User: The target is a DUF1643 domain-containing protein from Hyphomicrobiales.

Target sequence: MSDCGRYRQVMRRWLGEAFPEDYILFIGMNPSTADASVDDPTCAREWTFARREGFSAMVKCNVGDYRATAPKMLTEPGVVAVSPANLPAIREAAKGAGRVVLCHGKLNKALAQAGREIVDTLRADGIDLWCFGTNGDGSPKHPLYLRADTPMVPFS

Starting minibinder: NVFDFEEKLKMAREMMKLYDGKEPSEEDVKKTAEEDLEIVKKSKDPAKALKRMKDYLEYMKEDAEKRQ

In silico complex, binder last:
């Protein structure tokens, strides 16, 4: 988490004592305000998918790194949804990942440009992107409410 | 009641419609609701977990209204 506790760029969850070299990266919309993010239902579903795909570790990043309990908070006056540290953190996590999954759902307007920038940057870095399918507007589906058997597919 | 299964069925049905743009099968709705209930039951804070799920469903419903 950032020094002020307002922003969180990276969260990790793993089995065993040491963080392994092989992990899956999920890129969501924004971090929750919960102190124990691994108990969050989004993280619970992501972990289920990570384990199904044979990973013993996951990393979570988000399009916006401002901690909020609801996405509409990101559009409130005075809120800066994306810090300058966020994109560099995502690039670093993606370079080390065995698979990179976009699962941020439909982005509100505060995050739309950042979402496009992440996709463009990771593709320029040569990173293949995955998702759980797409919504009607082409956005990658969010993990909440997905069945455990939802396949991961290339994100076009 | 955070463990109300009928509520989980209702939430799952609404969200699957938003994801797929069509009526989900009742078998799929039931499976999703069962998985959702298990997540809430295993959470250290079931009420917060349920609230997070409800907040995301509301976000998607509001988005659908805006696009109409």
């Amino acid at each position: 988490m950032s020094d002020c506790g307002r922003y969180r760029q990276v969260m990790r969850r793993w089995l065993g004592e040491a963080f392994p070299e092989d992990y899956i990266l999920f890129i969501g919309m924004n971090p929750s305000t919960a102190d124990a993010s691994v108990d969050d239902p989004t993280c619970a579903r992501e972990w289920t998918f990570a384990r199904r795909e044979g990973f013993s570790a996951m990393v979570k990043c988000n399009v916006g790194d401002y901690r909020a309990t609801a996405p509409k908070m990101l559009t409130e006056p005075g809120v800066v949804a994306v810090s300058p540290a966020n994109l560099p953190a995502i690039r670093e996590a993606a370079k080390g990942a065995g698979r990179v999954v976009l699962c941020h759902g439909k982005l509100n307007k505060a995050l739309a440009q950042a979402g496009r920038e992440i996709v463009d940057t990771l593709r320029a870095d040569g990173i293949d992107l995955w998702c759980f399918g797409t919504n009607g507007d082409g956005s990658p589906k969010h993990p909440l409410y997905l069945r455990a058997d939802t396949p991961m597919v290339p994100f076009s | 009641n955070v463990f109300d299964f009928e509520e989980k069925l209702k939430m799952a049905r609404e969200m699957m419609k938003l994801y797929d743009g069509k009526e989900p099968s009742e078998e799929d709705v039931k499976k999703t609701a069962e998985e959702d209930l298990e997540i809430v039951k295993k959470s250290k804070d079931p009420a917060k977990a349920l609230k997070r799920m409800k907040d995301y469903l509301e976000y998607m419903k509001e988005d659908a209204e805006k696009r109409q």

Expert: All structures and binding outcomes here are predictions from modelled interfaces, not measurements.

User: Weaker or stronger: the binder with Y19→E/G21→E?

Expert: Much weaker, by prediction. The binder's Y19, in helix 1, lies against target K141, Y145 and L146 and hydrogen-bonds to the backbone of H142 and L144. E19 trades all that for a backbone hydrogen bond with target G136, which the new loop residue E21 only grazes. The lost aromatic anchor seems to go uncompensated.

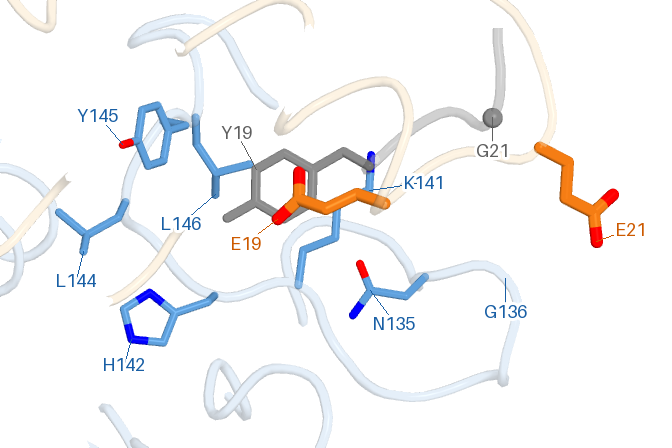
Y19→E/G21→E near target G136, K141 and Y145, with old side chains gray, new ones orange and target residues blue. In every panel, a dashed line is a polar contact in that particular model; the text counts only contacts that most of the models share.

User: Is Y19→L/T32→V predicted to bind less well than the current lead, the starting design?

Expert: Yes, weaker binding is predicted. In helix 2, the binder's V32 keeps threonine's contact with target Y145 and adds R147. But L19 only brushes target N135, probably lacking tyrosine's reach and hydroxyl.

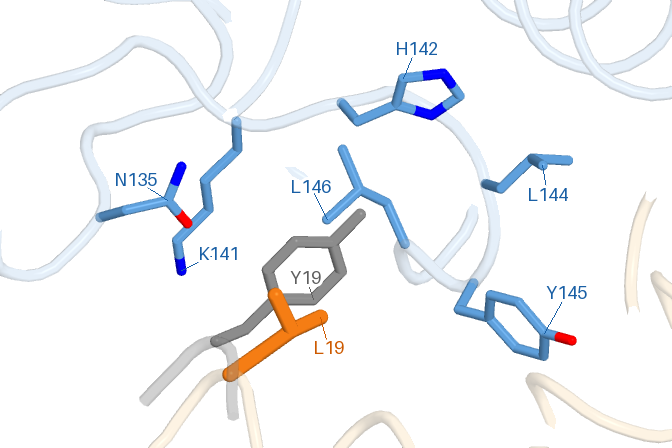
Y19→L with target N135, K141 and Y145.

User: Describe the binding consequence of A12→S/Y19→F/M60→L/E62→P or two.

Expert: Steep predicted decline. No reliable bound arrangement emerges, so the new contacts are unknown. The binder loses the Y19 hydroxyl and the methionine resting on target K106, while proline may disrupt helix 3.

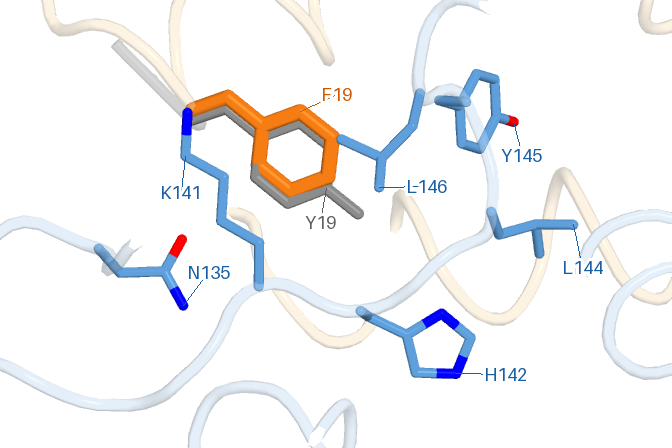
Y19→F with target H142, L144 and Y145.

User: Does Y19→R/K31→R/E35→M/D36→G weaken predicted binding?

Expert: Yes, sharply, in the prediction. The binder's R19 hydrogen-bonds to the target's Y145 backbone but puts positive charge beside K141, and R31 still faces like-charged target R147. In helix 2, M35 touches target R45 and Y145, but the salt bridges from binder E35 and D36 to R45 vanish. This basic surface probably suits the acids better.

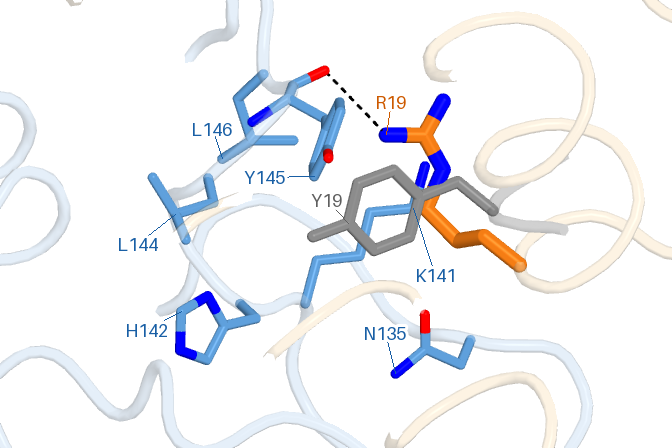
Y19→R with target K141 and Y145.

User: Does Y19→L/K44→E/A49→M/Y56→L undermine what the current lead does well?

Expert: Yes, it is predicted to undermine it badly, and its placement is uncertain. The binder gives up both tyrosines that contact target H142 and L144. Its loop residue 44 also turns acidic where it adjoined target D39, and position 49 grows bulkier where it met target P41. Any of these could contribute.

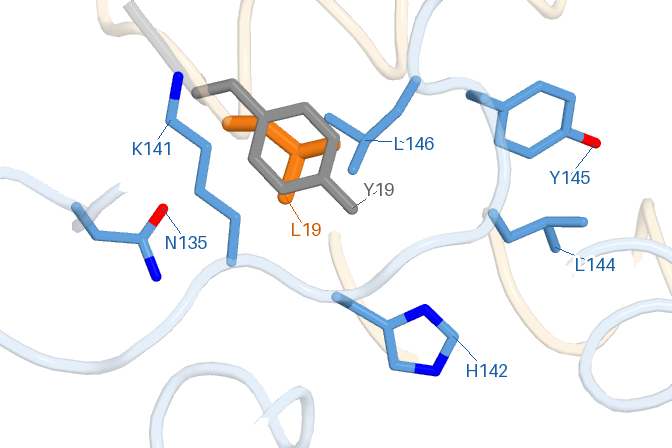
Y19→L with target K141, H142 and L144.

User: Does T32→W/Y59→T render the binder less effective?

Expert: Yes, far less effective in the model, with no dependable docking. Tryptophan may crowd target Y145. Threonine is probably too short to replace the binder's Y59, which reaches from helix 3 to target M29, P71 and K106 and hydrogen-bonds to the K106 and N108 backbone.

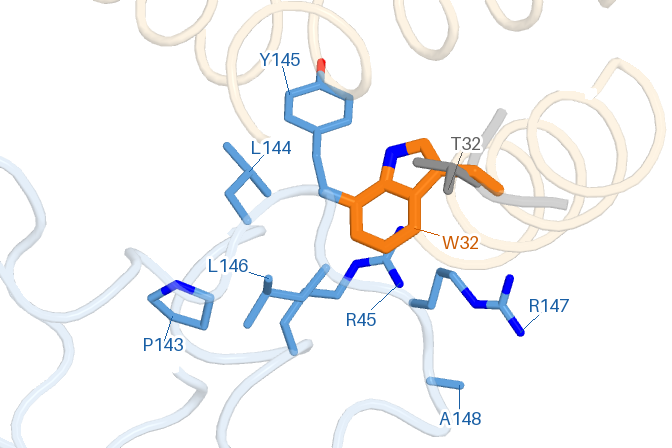
T32→W with target R45, Y145 and R147.

User: Weaker or stronger: Y19→I/I39→Y/K54→F/L57→I?

Expert: Predicted to be far weaker, without a trustworthy bound structure. The binder again loses Y19's hydrogen bonds, and a large ring replaces the I39 that fits against target P41 and R45. Binder positions 54 and 57 also change shape near target Y145, so the cause cannot be isolated.

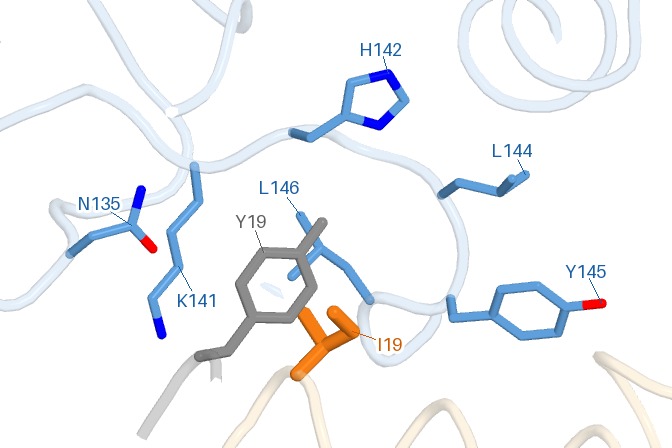
Y19→I with target K141, Y145 and L146.

User: Is weaker binding predicted for L57→F/M60→T?

Expert: Yes, much weaker binding is predicted. The binder's F57 still meets target Y145, but the shorter T60 no longer rests on target K106. Binder A49 and M53 also lose contact with target P41 and Y145, respectively, suggesting that helix 3 sits differently.

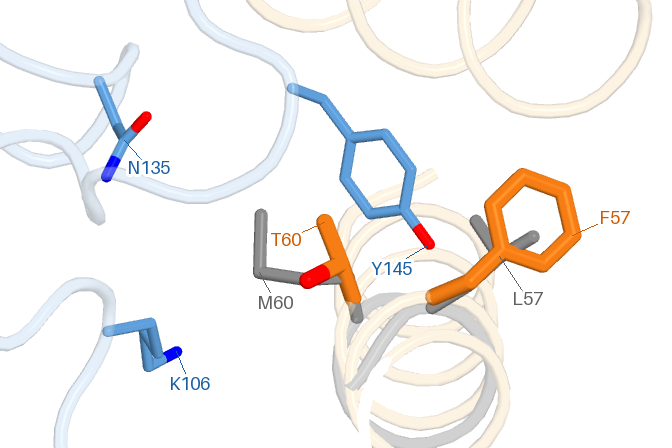
L57→F/M60→T with target K106, N135 and Y145.

User: In brief, what is the consequence of A12→S/Y19→F/L57→R/D63→E?

Expert: A large predicted decline. The binder's F19 stays against target Y145 and L146 but, without a hydroxyl, loses the backbone hydrogen bonds. Binder E63 touches target K106 without aspartate's salt bridge, while S12 and R57 meet target Y145 much as their predecessors do. The missing polar links may explain the drop.

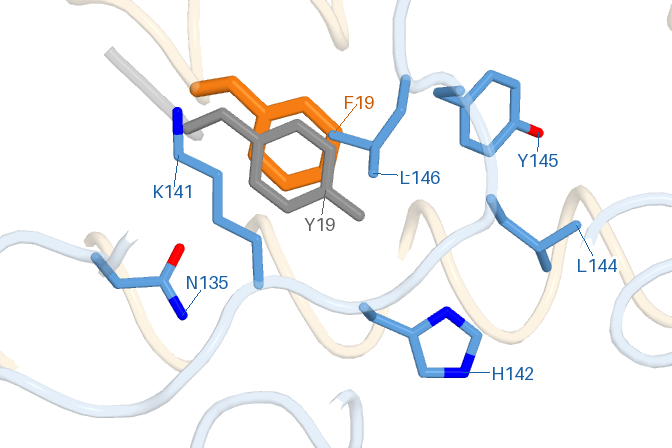
Y19→F with target Y145 and L146.

User: Does M15→L/D28→I/D36→T/E62→H weaken modelled binding?

Expert: Yes, it is expected to weaken it greatly, and no convincing complex forms. The binder loses the acids D28 and D36, which pair with target R147 and R45, a plausible cost. Its M15, lying on target Y145, also changes, whereas E62 has no steady contact to lose.

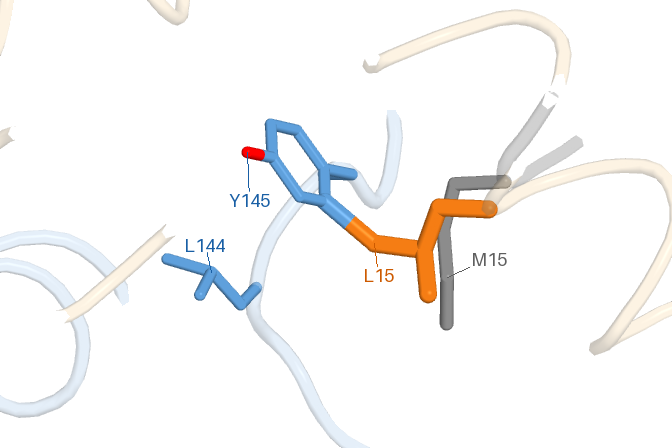
M15→L with target L144 and Y145.

User: Does D20→S/K44→Y undermine the current lead?

Expert: Yes, severely, by prediction, leaving the binding mode unresolved. Serine cannot keep the binder's D20 salt bridge to target K141, and tyrosine removes a positive charge beside target D39. Either loss might matter.

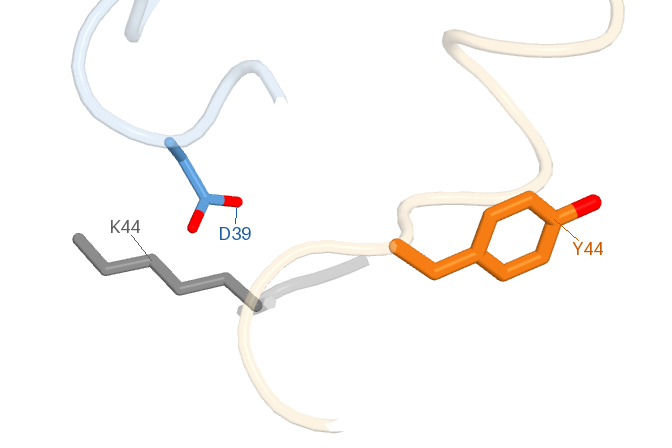
K44→Y, laid onto the earlier design's pose, with target D39.

User: Does Y19→E/G21→E/T32→V/I39→L render the binder less effective?

Expert: No, it is predicted to be more effective, and it becomes the current lead. The binder's E19 rests on target N135 and keeps the backbone bond to G136 seen earlier, but now binder E21 forms a salt bridge with target K106. Binder V32 spans target Y145 and R147, and L39 retains the contacts with target P41 and R45. Binder D36 swaps its R45 salt bridge for contact with target Y145.

The same glutamates fare poorly alone, so V32, L39 or both appear to let the binder settle where the acids are useful.

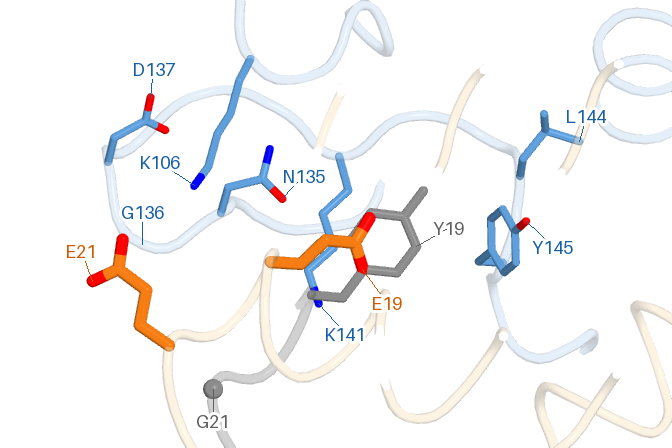
Y19→E/G21→E with target K106, N135 and G136.

User: Weaker or stronger: Y56→P/L57→A on this lead?

Expert: Much weaker in the model, with no credible placement. The binder loses a ring lying on target H142 and Y145, and proline probably distorts helix 3. Binder L57 only skims target Y145, though it may support the fold.

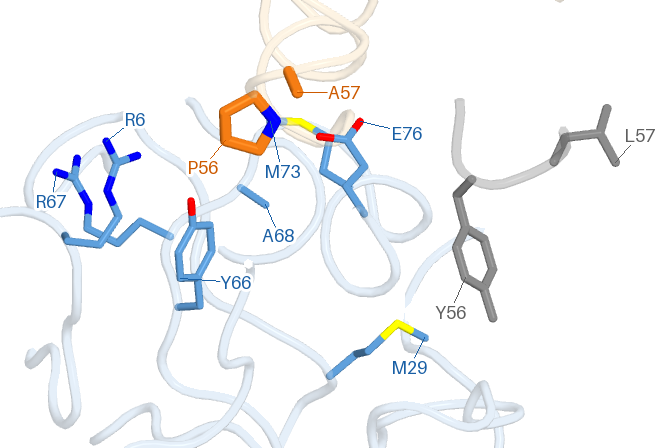
Y56→P/L57→A, laid onto the earlier design's pose, with target residues including M29, Y66 and M73.

User: Is V32→N/E62→D expected to bind less well?

Expert: Yes, far poorer binding is predicted, and the docking is uncertain. Polar asparagine may suit the target's Y145 ring and R147 stem less well than valine does. The binder's E62 hardly reaches target K72, making position 32 the likelier, though unproven, cause.

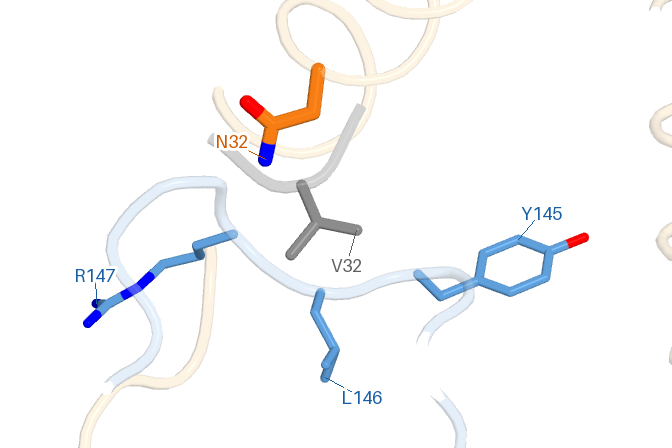
V32→N, laid onto the earlier design's pose, with target Y145, L146 and R147.

User: Sum up the binding consequence of L39→I/R52→E.

Expert: A major predicted decline. The binder's I39 touches target P41 and R45 just as leucine does. In helix 3, E52 stays on target P41 but turns a salt bridge with D40 into a like-charge encounter. Binder E19 and M53 also lose their backbone bond to target G136 and their packing on Y145, respectively. This mutant cannot separate the effects of charge and shape.

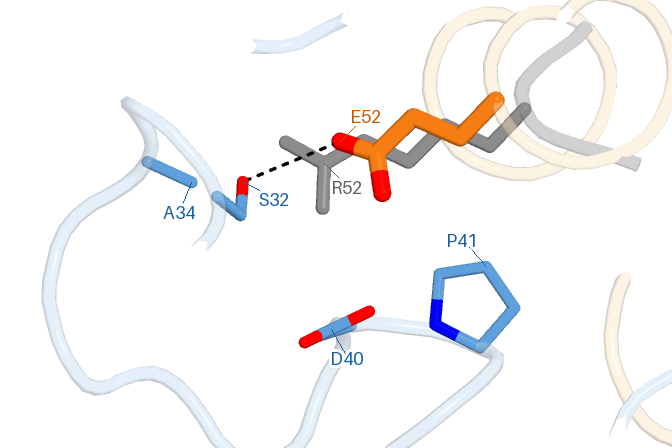
R52→E with target D40 and P41.

User: Does M15→V/K31→I weaken computed binding?

Expert: No, it is predicted to strengthen it, and this becomes the current lead. The binder's V15 maintains methionine's contact with target Y145. Binder I31 lies against target R147 without lysine's positive charge, plausibly relieving repulsion, though the replacements are not tested separately. Binder D55 and Y56 also gain contact with target A70 and L144, respectively.

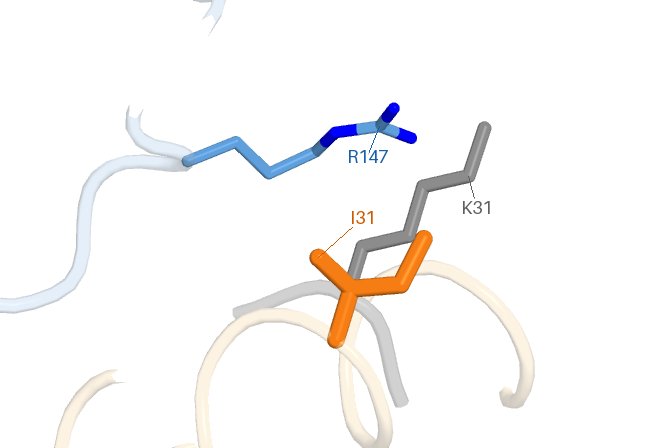
K31→I with target R147.

User: Does I31→T/M53→Y undermine that lead?

Expert: No, it keeps pace in the prediction, and the lead stays. The binder's T31 remains uncharged against target R147. In helix 3, Y53 preserves methionine's contacts with target P41 and Y145, including the backbone hydrogen bond, and adds L144 without evident net benefit.

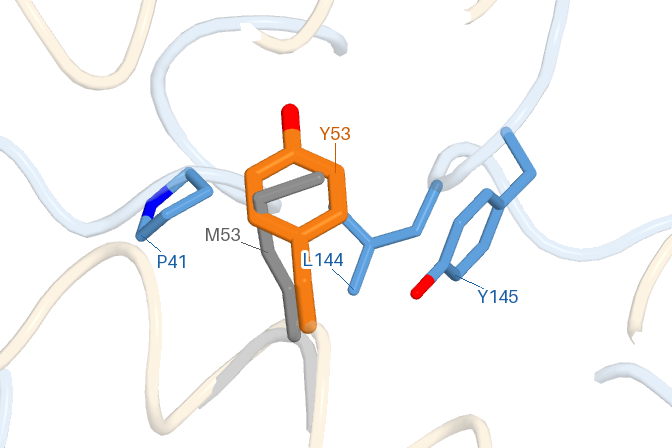
M53→Y with target P41, L144 and Y145.

User: Does E19→R/E35→S/Y59→L/E62→K render the binder less effective?

Expert: Yes, much less effective, as modelled. The binder's R19 leaves target N135 and G136 for like-charged K141, and binder E21 loses its bridge to target K106. Binder S35 hydrogen-bonds to target R45 but abandons R147 and A148. Binder L59 merely grazes target P71, forfeiting tyrosine's packing and hydrogen bonds, and K62 makes no lasting contact.

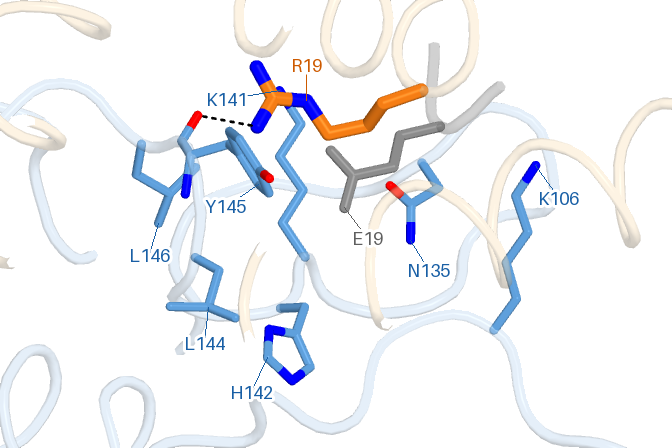
E19→R with target N135, K141 and Y145.

User: Weaker or stronger: I31→T/R52→E?

Expert: Neither, by prediction, so the lead stays. The binder's T31 still rests on target R147, and E52 again faces like-charged target D40 while touching P41. The R52 salt bridge therefore looks dispensable here. The earlier drop with L39→I/R52→E may reflect position 39 or the different lead, which the contacts do not settle.

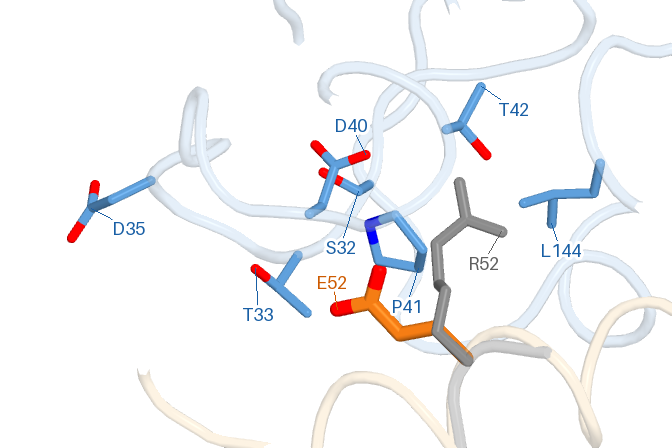
R52→E with target D40, P41 and T42.

User: Which design is best overall, and what does this target want?

Expert: The best predicted binder, with a confidently modelled interface, carries M15→V/Y19→E/G21→E/K31→I/T32→V/I39→L.

Final sequence: NVFDFEEKLKMAREVMKLEDEKEPSEEDVKIVAEEDLELVKKSKDPAKALKRMKDYLEYMKEDAEKRQ

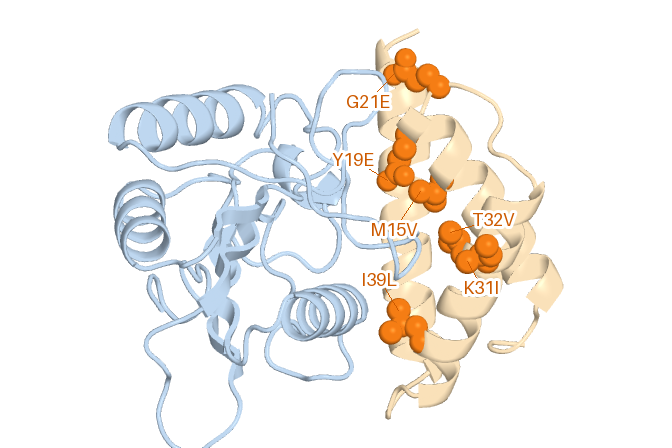
The whole final complex, with the target pale blue, the binder pale orange and side chains differing from the start as orange spheres.

The predictions favor surrounding target Y145 with nonpolar groups from binder M11, V15, V32, M53 and Y56, and placing binder L39 against target P41 and R45. They favor keeping binder Y59 and M60 by target K106, with the tyrosine hydrogen-bonding to the target backbone.

Around that core, they favor acids at binder positions 20, 21 and 28, facing target K141, K106 and R147, and an uncharged residue at binder 31. Binder position 19 depends on context: tyrosine suits the starting design, while glutamate does well only alongside E21, V32 and L39. Binder 52 and 53 appear more tolerant.

Changes to avoid include arginine at binder 19, tryptophan or asparagine at 32, proline in helix 3, and smaller residues at 56, 59 or 60. Each appears only alongside other replacements, so these cautions remain inferences.